User: Here are the two sequences, a Streptomyces helix-turn-helix transcriptional regulator and the nanobody (VHH) meant to bind it.
Target sequence: MRTRPSPPPGLIYIGDTASGPGIASRLGITPGTVRKWRMKGRGPQTFKVGGRVVAREHAVAEYIAAQERA
Starting binder sequence: EVQLVESGGGLVQAGGSLRLSCAASGSTFRFNVKRWYRQAPGKQRELVASIFKNDMTEYVDSVKGRFTISRDNAENTLYLQMNSLKPEDTAVYYCWDNRGGDTLTFYWGQGTQVTVSS

Backbone model:
Amino acid sequence: MRTRPSPPPGLIYIGDTASGPGIASRLGITPGTVRKWRMKGRGPQTFKVGGRVVAREHAVAEYIAAQERA
Amino acid sequence: EVQLVESGGGLVQAGGSLRLSCAASGSTFRFNVKRWYRQAPGKQRELVASIFKNDMTEYVDSVKGRFTISRDNAENTLYLQMNSLKPEDTAVYYCWDNRGGDTLTFYWGQGTQVTVSS
Repeated sequence: MRTRPSPPPGLIYIGDTASGPGIASRLGITPGTVRKWRMKGRGPQTFKVGGRVVAREHAVAEYIAAQERA
Repeated sequence: EVQLVESGGGLVQAGGSLRLSCAASGSTFRFNVKRWYRQAPGKQRELVASIFKNDMTEYVDSVKGRFTISRDNAENTLYLQMNSLKPEDTAVYYCWDNRGGDTLTFYWGQGTQVTVSS
């Protein structure tokens, strides 16, 4: 079953896809919260590819780990 | 406020097994992702394993096939079964949680020491 296109290799979208959990699920929050974080300049590093917001797969885990060091 | 308490660490010989537990309290919303991290002396904290709300799991390559993350939602407890332990697994292990919904708060336990002797 396919509900939306998969992101480019090594990248994840804000929401879940058939290829796995997205940014929001990996943070344990909602997609709306991820978007609010982006607007406030918070959260894991994100950028746009083809008009869609993406992050690297490991960026969420690294973001969480970096919070402990701060 | 969420409180996380890890247990099950200790000293074990290489090739041995340990089962870590993380008991959580203070939250009624428990379907979010749960994680174990570890930090070896002098190194950065690294992700070890994740379990997502749909029970998909992910592992760092160095522990695949040896470690299993699981949870018991009725007991609000997260587990890490560690088999075939190696000296390089020596670290303080931390469970990680967050409040569900729109919170920006992450919670860490105080950690449990795992020491694997050769």
Where does the binder sit?

Model: On a patch formed by helices and the loops between them. Numbering is sequential along each chain, not an antibody scheme. In CDR1, binder R35 H-bonds to the backbone of target R26. In CDR2, binder F52 packs on target P21, S25 and R26, M56 on G20 and P21, and E58 forms a salt bridge with R26. In CDR3, binder W96 packs on target I64, L104 on W37, F106 on I64 and Q67, and N98 H-bonds to the backbone of L27. Framework residues R45, L47 and W108 add contacts with target E68, A61 and I64. Structures and rankings alike come from a structure prediction model's view of each interface; nothing here is measured.

User: First candidate: V33->D + G101->Q + D102->T + F106->L. What do the old residues touch?

Model: Binder V33 lightly contacts target S25, R26, L27 and G28. G101 grazes I29 and T33, D102 grazes T33 and K36, and F106 packs on I64 and Q67. The candidate ranks far worse, so the start stays the best design so far. The model finds no dependable placement, so there are no new contacts to read. Losing the F106 ring probably hurts, but four edits share the blame.

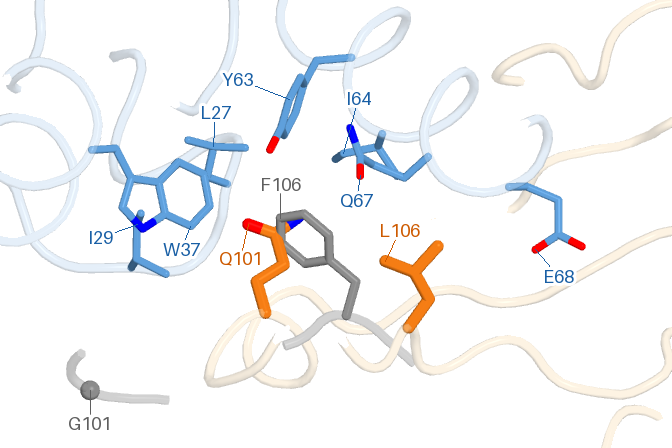
Binder F106->L and G101->Q near target I29, I64 and Q67, with old side chains gray, new ones orange and target residues blue. Each close-up shows one of several predicted models, with close polar atoms joined by dashes; the text goes by what most predictions agree on, which may be fewer bonds.

User: Next, on the same design: R35->Y + G100->L + T103->S + F106->Y?

Model: R35 holds the backbone of target R26, G100 lies near G28, T103 near W37, and F106 packs on I64 and Q67. This one underperforms badly in silico and is dropped. Again the pose is unreliable. Tyrosine removes the positive charge at binder 35, a plausible cost, though the group hides each edit's share.

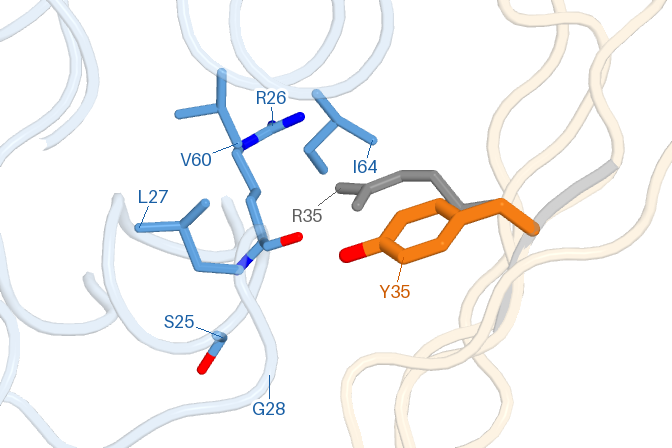
Binder R35->Y beside target R26, L27 and I64.

User: What about G100->V alone?

Model: Binder G100 has only slight contact with target G28. The candidate ranks level with the best design so far, which stays unchanged. V100 now packs on target I29, and binder L104 also reaches Y63. The added nonpolar contact looks sensible, yet it brings no predicted gain.

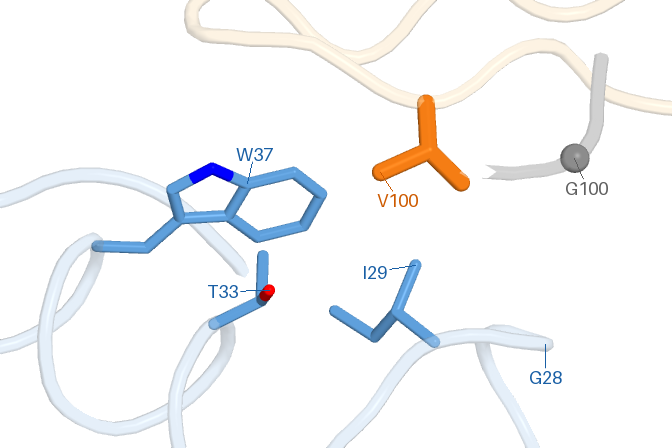
Binder G100->V near target G28, I29 and W37.

User: And R35->K alone?

Model: The old arginine H-bonds to the backbone of target R26. With lysine, the modelled interaction gets stronger, and K35 is carried forward. K35 itself only grazes target I64, while binder W96 gains packing and an H-bond with E68. Lysine keeps the positive charge, but the local contacts don't explain the gain; binder E58 even ends up near the like-charged E57 of the target.

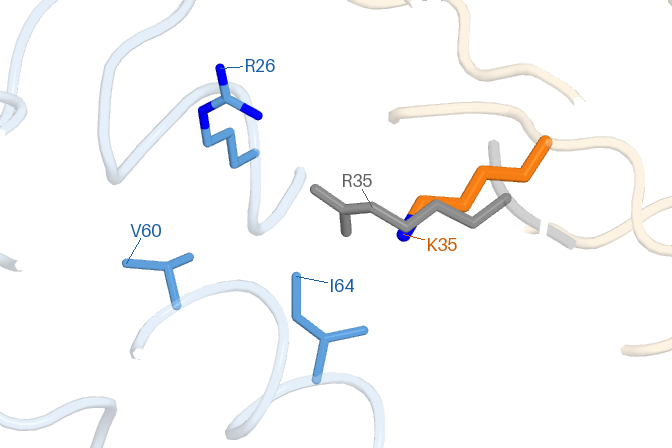
Binder R35->K beside target R26, V60 and I64.

User: With K35 in place, F31->Y + L104->M + F106->Y?

Model: Binder F31 lightly meets target G28, L104 packs on W37, and F106 covers I64, Q67 and E68. The candidate ranks far worse, so the K35 design remains the best so far. No trustworthy pose emerges. Tyrosine's added hydroxyl may suit the nonpolar side of the F106 site poorly, but the other edits could matter as much.

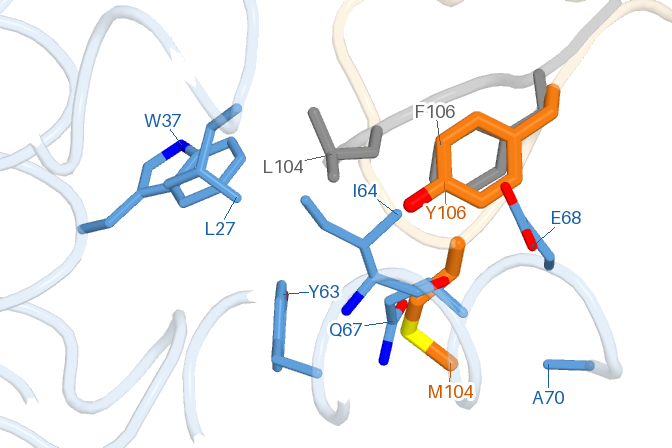
Binder F106->Y and L104->M near target W37, I64 and Q67.

User: N32->F by itself?

Model: Binder N32 makes light contact with target G28. The edit ranks worse, a plain loss rather than a collapse, and is not kept. The new side chain has no reliable placement. A large nonpolar ring in place of a small polar group may be hard to accommodate here.

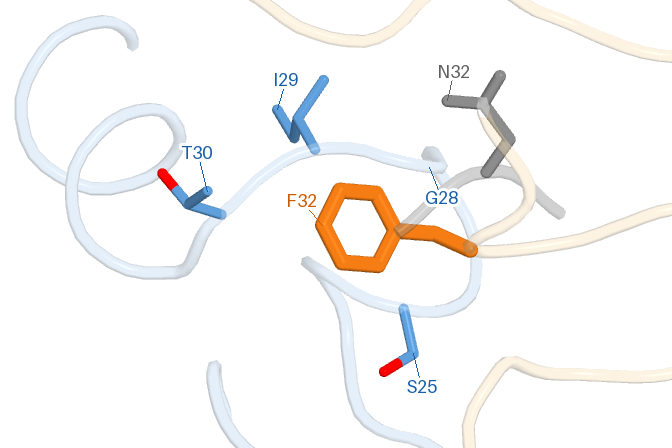
Binder N32->F near target G28 and I29.

User: Then F52->L + D102->T + T103->D + L104->M?

Model: F52 packs on target P21, S25 and R26. Binder D102 uses its backbone to H-bond with W37 and R42, T103 sits near W37, and L104 packs on W37. The result underperforms by a wide margin, and the best design so far stands. The predicted pose can't be relied on. Losing the ring at binder 52 may weaken packing, though this group can't isolate that.

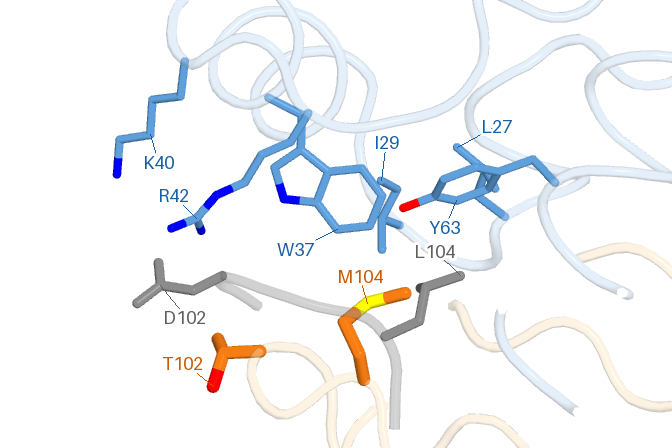
Binder L104->M and D102->T near target W37, R42 and Y63.

User: F31->I + N54->T + G101->S?

Model: Binder F31 lightly touches target G28, N54 lightly touches D16, and G101 H-bonds to W37 through its backbone. Together the edits outperform the best design so far in silico, and all three are carried forward. The pose shifts: I31 and T54 have no lasting contact, and S101 grazes I29, T33 and W37. Binder K35 now H-bonds to the backbone of R26 and packs on I64, while Y37 H-bonds to the backbone of A61. W96 loses its E68 contacts and M56 its packing on G20. The new anchors may outweigh those losses, but no single edit earns the credit.

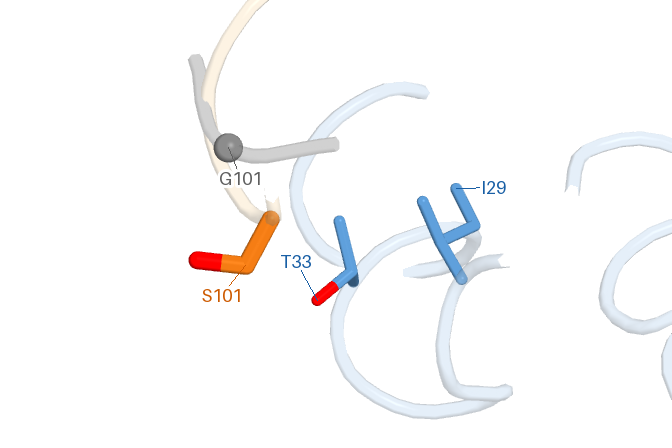
Binder G101->S near target I29 and T33.

User: On that design, K34->L alone?

Model: Binder K34 has no steady contact with the target. Even so, the candidate ranks far worse and is set aside. L34 comes without a dependable pose. The contacts don't explain the size of the drop.

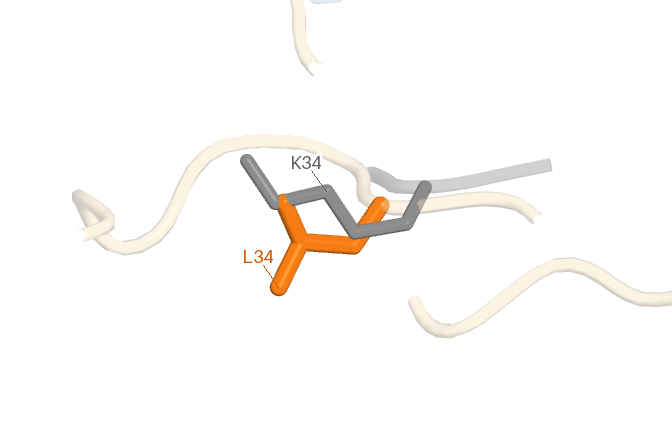
Binder K34->L, with no target residue close enough to show.

User: N32->T + F52->P + D102->R + L104->V?

Model: Binder N32 lightly meets target G28, F52 packs on P21, S25 and R26, D102 forms a salt bridge with K36, and L104 packs on W37 and Y63. The modelled interaction gets much weaker, so nothing is kept. The pose is too uncertain to interpret. R102 would swap attraction to target K36 for repulsion, a likely contributor among four edits.

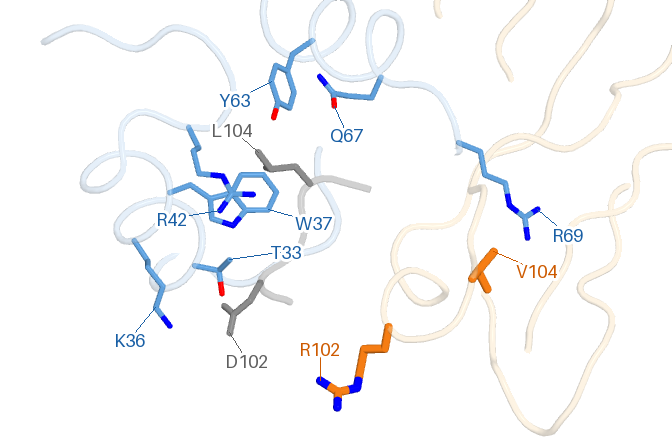
Binder D102->R and L104->V near target K36, W37 and Y63.

User: K35->I + D102->P + L104->F?

Model: Binder K35 H-bonds to the backbone of target R26 and packs on I64; D102 pairs with K36, and L104 packs on W37 and Y63. This candidate ranks far worse, leaving the best design so far in place. In a shifted pose, I35 packs on P21, P102 grazes A61, and F104 packs on I64. Binder F106 loses I64, and W108 loses A65 and the backbone of Q67. Neither isoleucine nor proline can replace the lost charged side chains, which probably contributes.

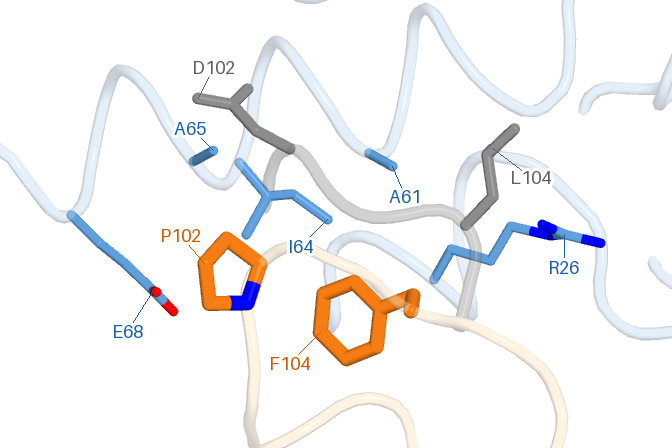
Binder L104->F and D102->P near target A61, I64 and A65.

User: R30->Q + V33->Y + T103->I?

Model: Binder R30 has no steady target contact, V33 lightly touches target S25, R26, L27 and G28, and T103 grazes W37. The group underperforms heavily in silico and is dropped. No pose is dependable. Tyrosine's bulk may not fit where valine sits, but that remains a guess with three edits together.

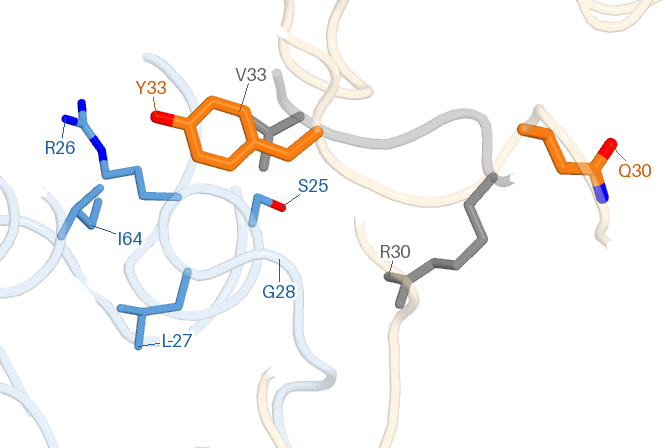
Binder V33->Y and R30->Q near target R26, L27 and G28.

User: K34->L again, now with F52->Y + K53->S + N98->L?

Model: Binder K34 and K53 have no steady target contact. F52 packs on target P21, S25 and R26, and N98 H-bonds to the backbone of L27. This combination ranks better, and all four edits are carried forward. Y52 keeps its predecessor's packing, L98 packs on L27, and L34 and S53 remain without steady contact. In the shifted pose, binder I31 packs on I29 and T54 gains packing and an H-bond with D16, while K35 loses R26 and I64, and Y37 loses A61. The nonpolar match between L98 and L27 may help. L34 is evidently tolerated in this company, though it failed alone.

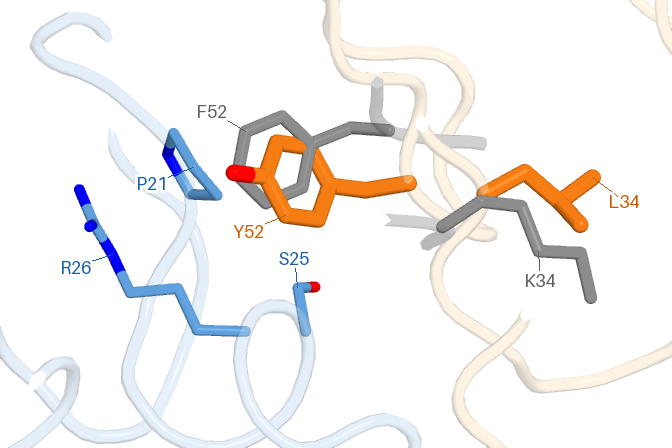
Binder F52->Y and K34->L near target P21, S25 and R26.

User: From there, F106->D alone?

Model: Binder F106 packs on target I64, Q67 and E68. The edit ranks far worse, so the best design so far holds. No reliable pose forms. Aspartate removes the ring and brings negative charge towards the like-charged E68, a likely reason for the loss.

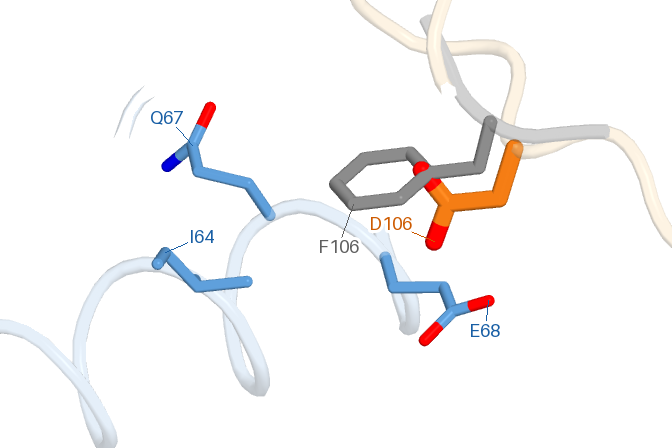
Binder F106->D near target I64, Q67 and E68.

User: T54->K + L98->E + F106->Y?

Model: Binder T54 packs on and H-bonds to target D16, L98 packs on L27, and F106 covers I64, Q67 and E68. The candidate falls far behind and is not kept. Its placement is unreliable. K54 could in principle attract D16, but E98 puts a charge where leucine met leucine, which may cost more; the edits aren't separated.

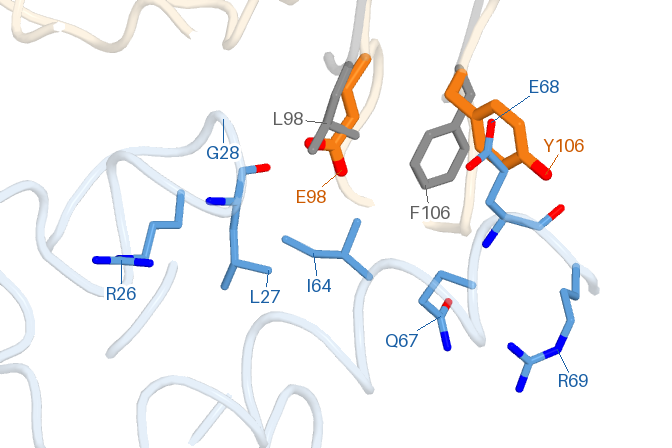
Binder L98->E and F106->Y near target L27, I64 and E68.

User: Y52->D alone?

Model: Binder Y52 packs on target P21, S25 and R26. Replacing it makes the modelled interaction much weaker, and Y52 stays. D52 has no dependable pose. The small charged side chain cannot supply the ring's packing surface, a probable cause.

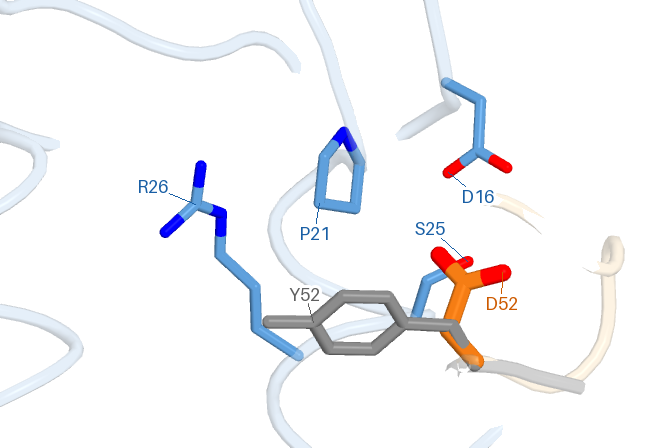
Binder Y52->D near target P21, S25 and R26.

User: And Y52->W + L98->M + D102->Y + L104->V?

Model: Binder Y52 packs on target P21, S25 and R26, L98 on L27, and L104 on W37, Y63 and Q67, while D102's backbone H-bonds to R42. The candidate ranks far worse, so the best design so far is unchanged. W52 keeps the old contacts, M98 adds I64, Y102 packs on R42, and V104 retains only Q67. Binder S101 gains a backbone H-bond to W37, but V33 loses R26, E58 loses P21, and W96 loses I64. Valine's smaller side chain may account for part of the lost packing.

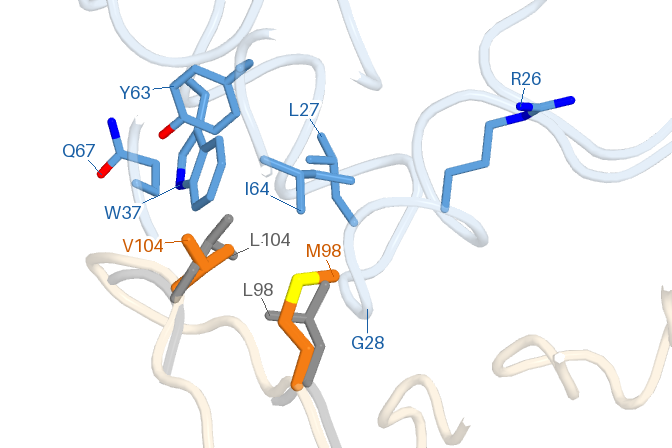
Binder L104->V and L98->M near target L27, W37 and Y63.

User: That is the last candidate. Which design is best overall?

Model: The one combining R35->K, F31->I + N54->T + G101->S, and K34->L + F52->Y + K53->S + N98->L. It ranks far better than the start, with a confident predicted interface.
Final binder sequence: EVQLVESGGGLVQAGGSLRLSCAASGSTFRINVLKWYRQAPGKQRELVASIYSTDMTEYVDSVKGRFTISRDNAENTLYLQMNSLKPEDTAVYYCWDLRGSDTLTFYWGQGTQVTVSS

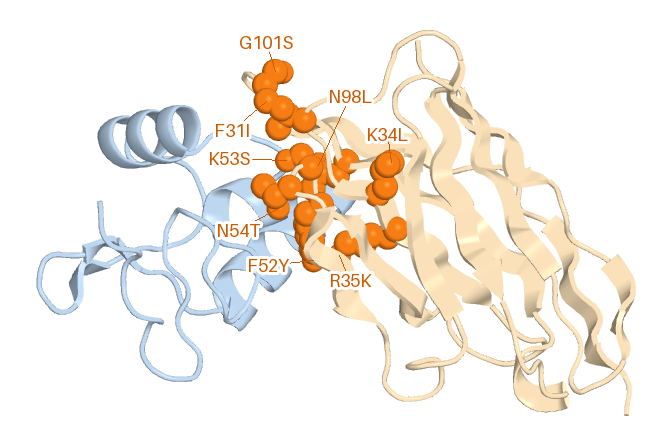
The whole final complex, with the target pale blue, the binder pale orange and the side chains changed from the start as orange spheres.

User: So what does this target want from a binder?

Model: The predictions favor nonpolar side chains over the target's greasy patches, with polar partners around them. At binder 106, keep phenylalanine over I64, Q67 and E68: aspartate fails alone, and leucine and tyrosine appear only in losing groups. At 52, favor tyrosine or phenylalanine against P21, S25 and R26. Aspartate fails alone; leucine, proline and tryptophan lose in company, so their own effects are unclear.

Leucine is the safer choice at 104, facing W37 and Y63, since methionine, valine and phenylalanine all sit in losing groups. Leucine at 98 suits L27 and belongs to a winning group, while glutamate and methionine there do not.

For polar contacts, keep E58 for its salt bridge with R26, T54 for D16, and D102 near K36 and R42, though E58 is never varied. Lysine beats arginine at 35 in a direct test, even though its contacts move between poses. W96 and W108 also meet E68 in the final model but are untested.

Avoid a negative charge at 52 or 106, and phenylalanine at 32. Treat 34 with care: leucine there loses alone but is accepted alongside three other edits, so an edit's predicted value depends on its surroundings.